Student: The target is a two-component system response regulator, or possibly one domain of it: MFEKKPVVGCVKKTVLVVDDEPDILTTVSEILEMNDYIVFTARNGNECLEKLEDLTPDLILLDVMMPGITTKEILDEMDQDEKLEKTKVIFLTAVGLTEAEKEHLLARKHVVDFIQKPFDVDDLIKRIKSAVG

The starting binder is a nanobody, numbered sequentially along its chain: QVQLVETGGGLVQAGGSLRLSCAASGNISLIRSMGWFRQAPGKQRELVAAILSNGIKVYADSVKGRFTISRDNTKGSVYLQMNSLKPEDTAVYYCAAVVRLPNGSTLAYWGRGTQVTVSS

This is the structural model for those sequences.
């Protein structure tokens, strides 16, 4: 019996997951790895920016409510970096955003979606595939 | 190397039950997580259930409350108890295992699948 790999494409997409909750990092990374994504993690905004110095992910899953460097600061740094021009962002949020808040964030160049925690694993996978394949 | 073999598929009437088994062999100590996927004709393969390295179990919405995943880490085995089966559960079911290699990279290993057919 030989191993079969899922057919997703020739090149695996890369996802950076940024969240200060260890169980979120474990859950999201392992689900995505099982779905043939290459996954990196960061525990806060500083680690996120450090990884972006050398990594050009296809997608960042970004927790909105992290201590330290704000989501605005991260998006501002991305806007100034030509290497990250095609990198997309989906926010992970425990807090319900108003429609005005969502509209404001979606006006940002990289932001394509929001996922509210707790999330359904099927919905998570579906939104990620919709964003980057 | 990890090899996965599924058993327990078959034909069952709607409302019935089946229990799928997946046996892992080879370097099973490297397995982080295991799970079940399914693929119906003309559809994309979808996650059914998984057990993660931290013990968390995840289920697709379509099977919550009907399917139960369990794992025997000492044997490298994962099981899927499928109750209250519906015709839309008809698919080839694949066992999957994610392995972390010593160099830090990960690989997913797949079985060849077992057919589950639910008749009305």
């Amino acid at each position: 019996m030989f191993e079969k790999k899922p057919v997703v494409g020739c090149v695996k997409k890369t996802v950076l997951v940024v969240d200060d909750e260890p169980d979120i990092l474990t859950t999201v990374s392992e689900i995505l790895e099982m779905n043939d994504y290459i996954v990196f993690t960061a525990r806060n905004g500083n680690e996120c920016l450090e990884k972006l110095e050398d990594l050009t992910p296809d997608l960042i899953l970004l927790d909105v409510m992290m201590p330290g460097i704000t989501t605005k600061e991260i998006l501002d740094e991305m806007d100034q970096d030509e290497k990250l021009e095609k990198t997309k962002v989906i926010f992970l949020t425990a807090v319900g955003l108003t429609e005005a808040e969502k509209e404001h964030l979606l006006a940002r160049k990289h932001v394509v979606d929001f996922i509210q925690k707790p999330f359904d694993v099927d919905d998570l996978i579906k939104r990620i595939k919709s964003a980057v394949g | 190397q990890v090899q996965l073999v599924e058993t327990g598929g078959g034909l069952v009437q709607a409302g019935g039950s089946l229990r799928l088994s997946c046996a892992a062999s080879g370097n099973i100590s490297l397995i982080r997580s295991m799970g079940w996927f399914r693929q119906a004709p003309g559809k994309q393969r979808e996650l059914v259930a998984a057990i993660l390295s931290n013990g968390i179990k995840v289920y697709a919405d379509s099977v919550k409350g009907r399917f139960t995943i369990s794992r025997d880490n000492t044997k490298g085995s994962v099981y899927l108890q499928m109750n209250s089966l519906k015709p839309e559960d008809t698919a080839v079911y694949y066992c999957a295992a994610v392995v972390r290699l010593p160099n830090g990279s990960t690989l997913a290993y797949w079985g060849r699948g077992t057919q589950v057919t639910v008749s009305s």

Where do they meet?

Tutor: Mostly on target helices. One stretch offers D23, T26, T27, E30, I31, E33, M34 and N35, and another offers V121, D122 and K129, with D120 in an adjoining loop. Acidic side chains thus lie beside hydrophobic ones, facing the nanobody's CDR loops and framework. All structures and binding outcomes here are computed, not measured.

Student: Take S33N/A50G/S53A. In CDR1, S33 grazes target E30 and M34. In CDR2, A50 rests against M34 and S53 hydrogen-bonds to E30.

Tutor: This design is predicted to bind far worse, with no reliable placement on the target. Losing the serine hydroxyl or the alanine methyl could matter, as could the bulkier asparagine, but their effects are mixed together.

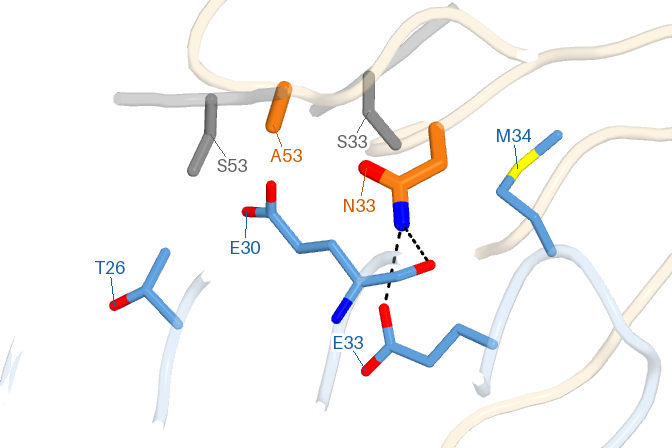
S33N and S53A near target T26, E30, E33 and M34, with old side chains gray, new ones orange and target residues blue. The close-ups each come from a single predicted structure, whose polar contacts are dashed; the text counts only contacts that most of the models share.

Student: What about S105L, at a CDR3 serine with no consistent target contact?

Tutor: Predicted binding is about the same, so the start remains the working design. Leucine finds no partner either, and a hydrophobic group offers little without a surface to cover.

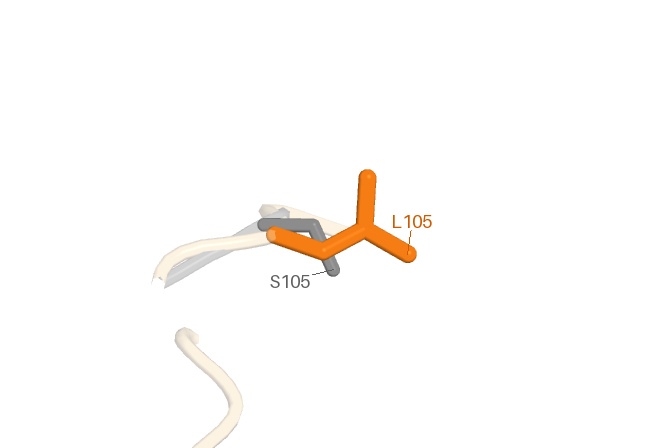
S105L, with no target residue near enough to draw.

Student: And L52Y/V98I? L52 in CDR2 lies against target T27 and E30, and V98 in CDR3 against E33 and M34.

Tutor: It is expected to be a much weaker binder, and no dependable complex emerges. Tyrosine is the bigger change and may crowd the helix, though this pair alone cannot settle that.

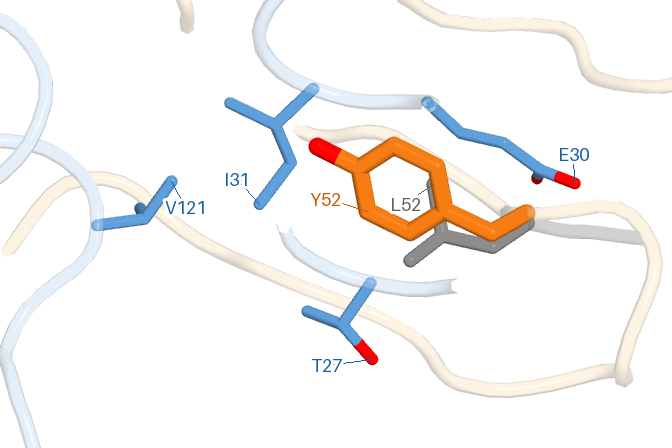
L52Y laid onto the earlier design's pose, with target T27, E30, I31 and V121.

Student: In G35S/N54R, the CDR1 glycine skims target M34, while the CDR2 asparagine touches T26.

Tutor: That is a far poorer predicted binder, with an uncertain pose. Arginine might seem suited to an acidic surface, but it needs room, and serine adds a polar group near methionine. Either could be the trouble.

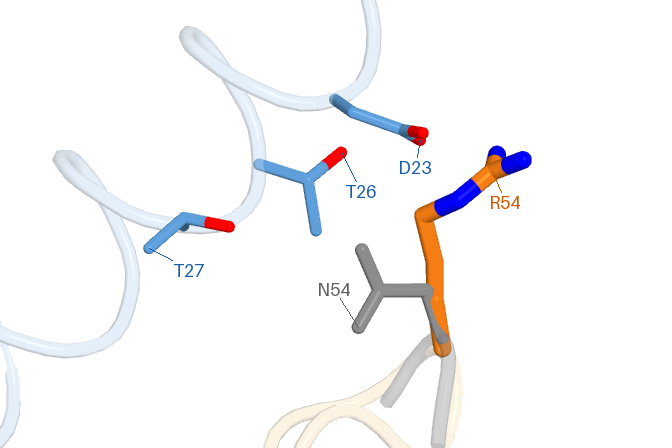
N54R laid onto the earlier design's pose, with target D23, T26 and T27.

Student: What does A50S do alone, given that the alanine sits against target M34?

Tutor: The design is predicted to bind far worse and has no trustworthy pose. Just one added hydroxyl is responsible. It probably gives up water without finding a partner against the methionine, suggesting that this spot needs a nonpolar side chain.

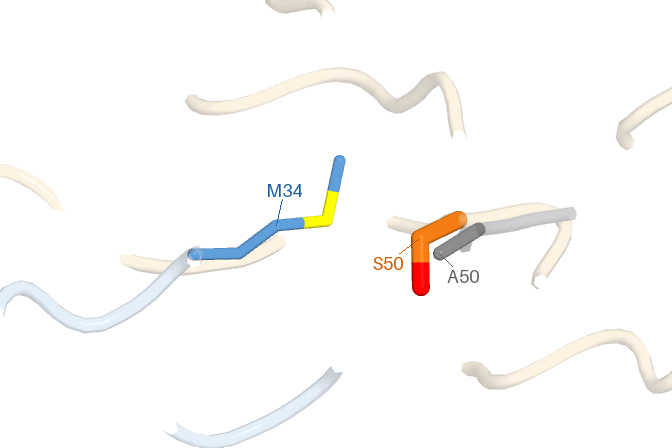
A50S beside target M34.

Student: Consider R32P/V98Y/R100Q. R32 in CDR1 forms salt bridges with target E30 and E33, V98 touches E33 and M34, and R100 in CDR3 pairs with E33.

Tutor: A weaker binder is expected. Proline and glutamine make no lasting contact, and tyrosine keeps only M34. The pose shifts: binder L52 reaches M34 and K64 pairs with D120, but F37, L47 and T106 lose target N35, V121 and E33, respectively. Removing the positive charges from beside the glutamates is a plausible cause.

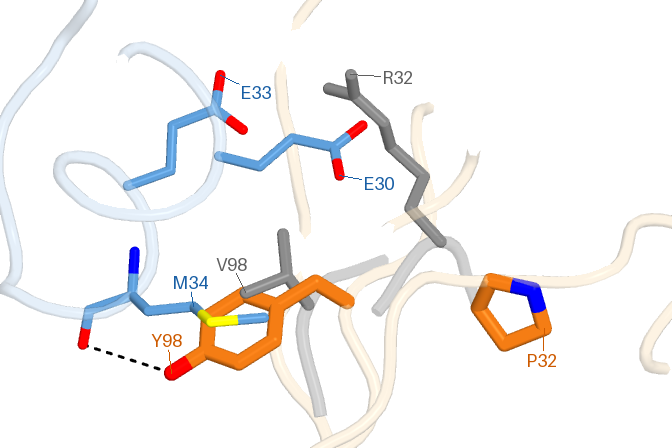
V98Y and R32P near target E30, E33 and M34.

Student: How about I56T, where the CDR2 isoleucine only brushes target T27?

Tutor: It is predicted to bind about as well and is not kept. Threonine has no regular contact, and binder N54 slips off T26. The isoleucine's light touch seems to contribute little in this design.

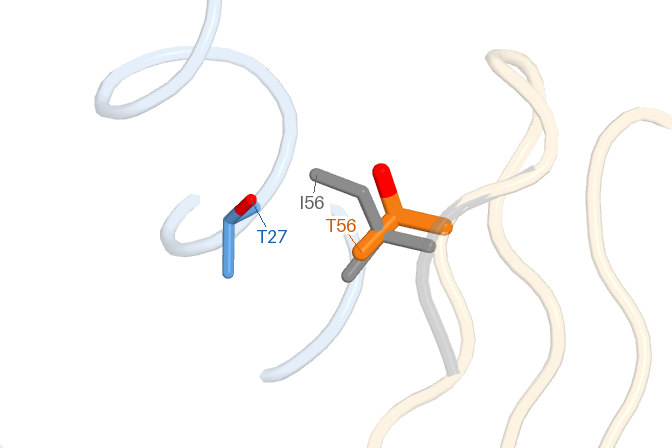
I56T near target T27.

Student: Then there is S33A/N103D/A108P. S33 grazes target E30 and M34. In CDR3, N103 has no stable contact and A108 just reaches D36.

Tutor: This is a better predicted binder, and it becomes the working design. A33 settles against E30, D103 stays clear of the target, and P108 lightly touches E33 and D36. Framework K64 gains a salt bridge to target D120. Alanine may fit more snugly and proline may stiffen the loop, but no single replacement can claim the gain.

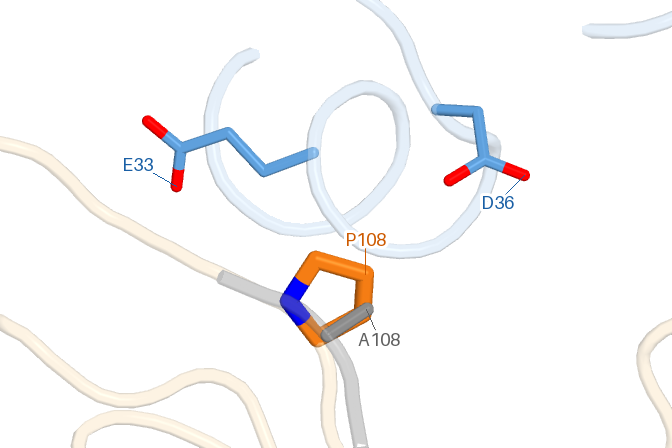
A108P near target E33 and D36.

Student: From there, what of N54F/T106D/Y109N? N54 now hydrogen-bonds to target D23 and touches T26. In CDR3, T106 hydrogen-bonds to E33, while Y109 has no consistent partner.

Tutor: It is expected to be a much weaker binder, with no convincing placement. Phenylalanine cannot replace the asparagine's hydrogen bond, and aspartate would face the like charge of E33. Both are plausible liabilities.

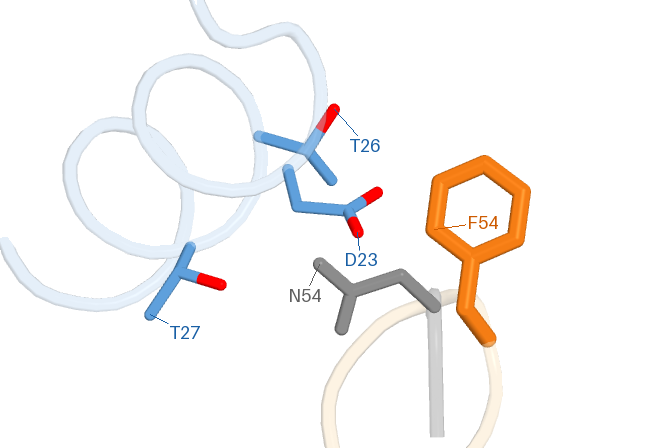
N54F near target D23, T26 and T27.

Student: And G35I/V98S/P108K? G35 skims target M34, V98 lies against E33 and M34, and P108 brushes E33 and D36.

Tutor: The design is predicted to bind worse. I35 meets M34, and K108 bonds to its backbone and forms a salt bridge with D36, but S98 loses contact. In a shifted pose, other binder residues move toward M34 and T27, while A33, F37 and L47 let go of target E30, M34 and V121, respectively. The new contacts apparently fail to repay the disturbed fit.

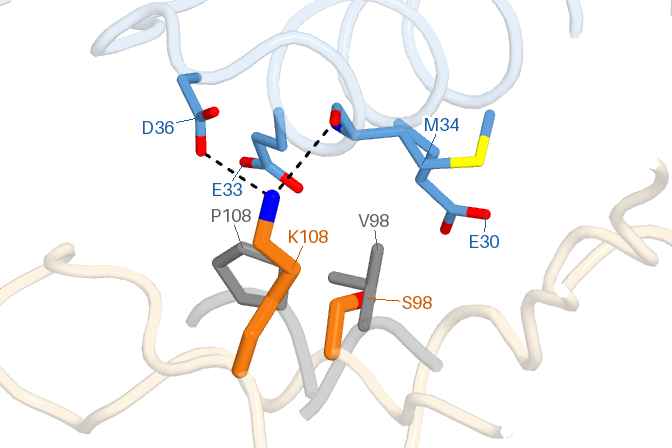
P108K and V98S near target E30, E33, M34 and D36.

Student: S53L/N54D/T106A replaces residues that hydrogen-bond to target E30, D23 and E33, in that order. How does it fare?

Tutor: It is a far poorer predicted binder, and its position on the target is unresolved. None of the new side chains would normally donate a hydrogen bond, and D54 puts negative charge near D23. That likely suits this acidic helix badly.

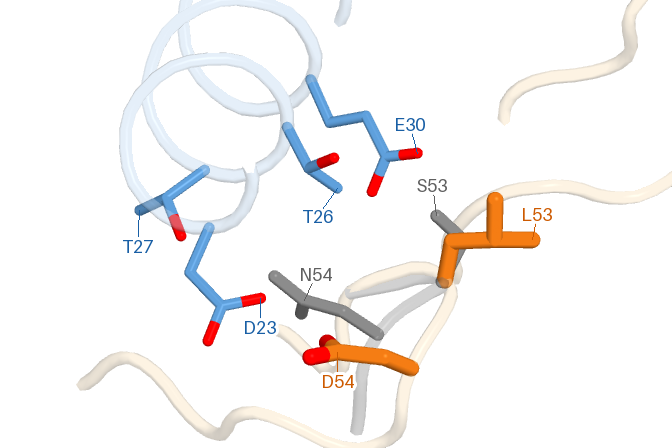
N54D and S53L laid onto the earlier design's pose, with target D23, T26, T27 and E30.

Student: What about R32Y/I56N/V98K? In the working design, R32 pairs with target E30, I56 rests against D23, and V98 against E33 and M34.

Tutor: Binding is predicted to be far worse, with no credible pose. Tyrosine forfeits the salt bridge, and lysine, though it could complement E33, brings charge beside the hydrophobic M34. I56N may contribute too.

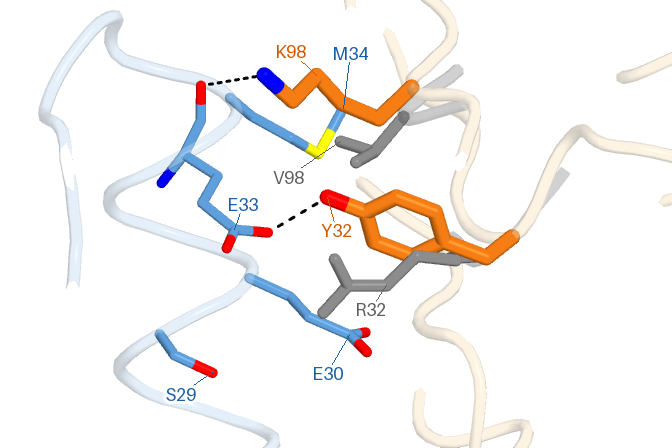
V98K and R32Y near target S29, E30, E33 and M34.

Student: Take L52A alone. The leucine now touches target T27, E30 and I31.

Tutor: This is expected to be a stronger binder and takes over as the working design. Alanine keeps only T27, while binder A96 gains contact with M34. A smaller side chain may let the nanobody seat better against the helix, which would also fit the result with tyrosine. Touching more residues need not mean fitting better.

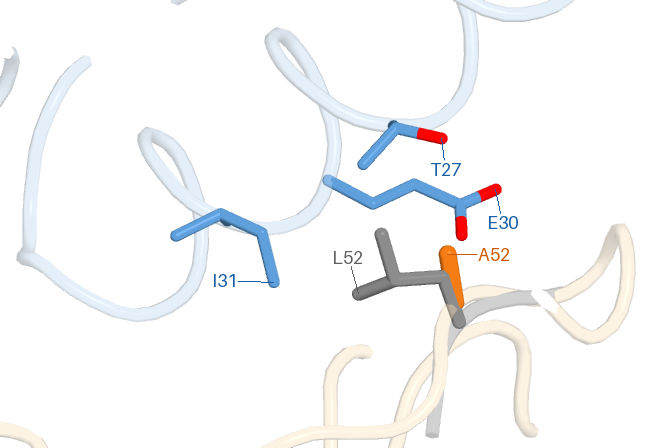
L52A near target T27, E30 and I31.

Student: In G35S/S53D, the glycine lies just within reach of target M34, and S53 hydrogen-bonds to E30 through both backbone and side chain.

Tutor: It is predicted to bind far worse, with no reliable complex. Aspartate would trade a hydrogen-bond donor for a charge that repels E30. However, G35S also appeared in an earlier design that fared as badly, so it remains a suspect.

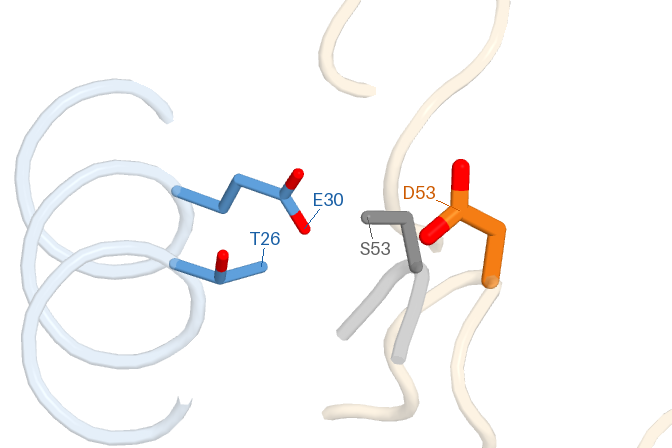
S53D laid onto the earlier design's pose, with target T26 and E30.

Student: And S105R, at the serine that still has no regular partner?

Tutor: Predicted binding is essentially unchanged, and the serine stays. Arginine does not engage the target, and binder T106 loses its hydrogen bond to E33. Like leucine before it, it seems too far away to help.

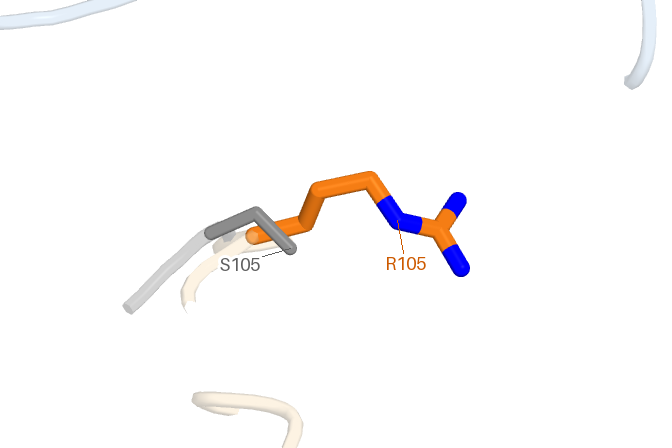
S105R, with no target residue close enough to show.

Student: What happens with A96Q/V98I in CDR3? A96 touches target M34, and V98 touches E33 and M34.

Tutor: The result is a better predicted binder, which becomes the working design. Q96 lies against M34 and hydrogen-bonds to its backbone, while I98 keeps the valine's partners. Binder A33 also reaches M34, Y59 forms a backbone-to-backbone hydrogen bond with V121, and A60 meets D122, although T106 gives up its bond to E33. Fuller enclosure of M34 may explain the gain, which belongs to the pair. Since V98I is tolerated here, L52Y looks the likelier problem in their earlier pairing.

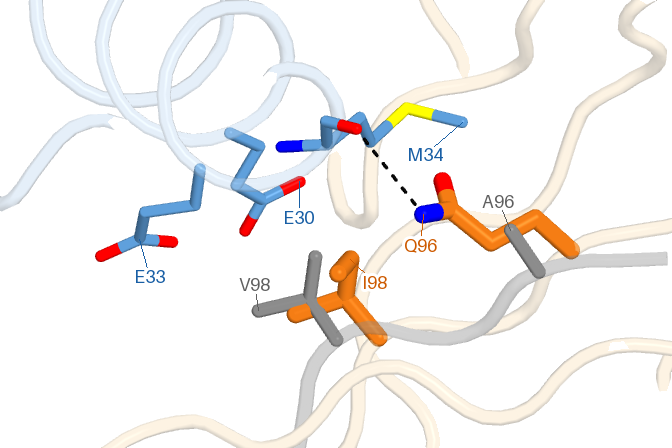
V98I and A96Q near target E30, E33 and M34.

Student: Consider R32E/I56N, where R32 has its salt bridge to target E30 and I56 lies against D23.

Tutor: A much weaker binder is expected, with no dependable pose. Reversing the charge probably turns attraction to E30 into repulsion. Still, I56N only ever appears alongside an R32 replacement, so its share is unknown.

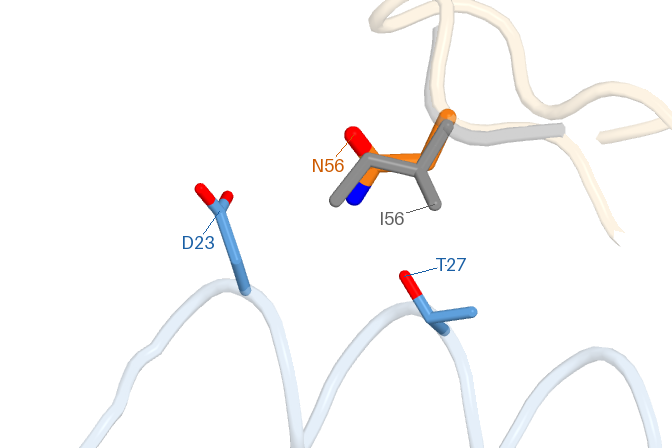
I56N laid onto the earlier design's pose, with target D23 and T27.

Student: And N54L? The asparagine now hydrogen-bonds to target T27 and to the side chain and backbone of D23, and it touches T26.

Tutor: This design is predicted to bind worse. Leucine touches D23 and T26 but makes no hydrogen bonds. Binder V58 gains D122 and D61 pairs with K126, while F37, L47 and I56 lose target N35, V121 and D23, respectively. With a similar-sized side chain in place, the missing amide is the likely cause.

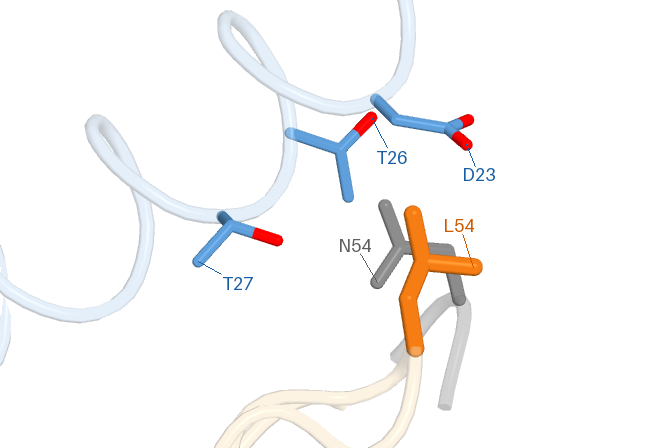
N54L near target D23, T26 and T27.

Student: Which design is best overall?

Tutor: The one carrying S33A/L52A/A96Q/V98I/N103D/A108P. It has a confidently modelled interface and is predicted to bind far better than the start: QVQLVETGGGLVQAGGSLRLSCAASGNISLIRAMGWFRQAPGKQRELVAAIASNGIKVYADSVKGRFTISRDNTKGSVYLQMNSLKPEDTAVYYCQAIVRLPDGSTLPYWGRGTQVTVSS

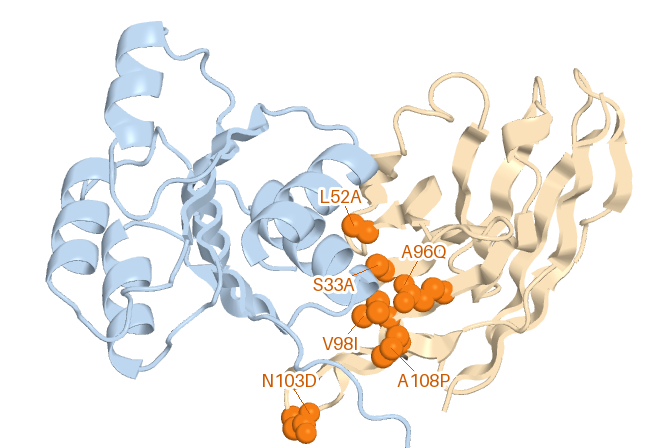
The final complex, with the target pale blue, the binder pale orange and side chains that differ from the start as orange spheres.

Student: So what does this target want from a binder?

Tutor: The predictions favor a close, largely nonpolar fit around target M34, supplied by binder A33, F37, A50 and I98, with Q96 bonding to the methionine's backbone. They also favor a small residue at binder position 52, facing T27.

Along the acidic helix, they favor donors and positive charges: N54 for target D23 and T27, S53 and R32 for E30, and R100 for E33. Of these, only N54 is changed alone, so the case for the others is less direct. At the second patch, binder L47 and V58 cover V121, Y59 bonds to its backbone, and K64 pairs with D120.

The predictions argue against a hydroxyl at binder position 50 or the loss of the amide at 54 and, more tentatively, against bulk at 52 or acidic side chains facing the target's carboxylates. Position 105 appears to offer little, whether hydrophobic or positively charged.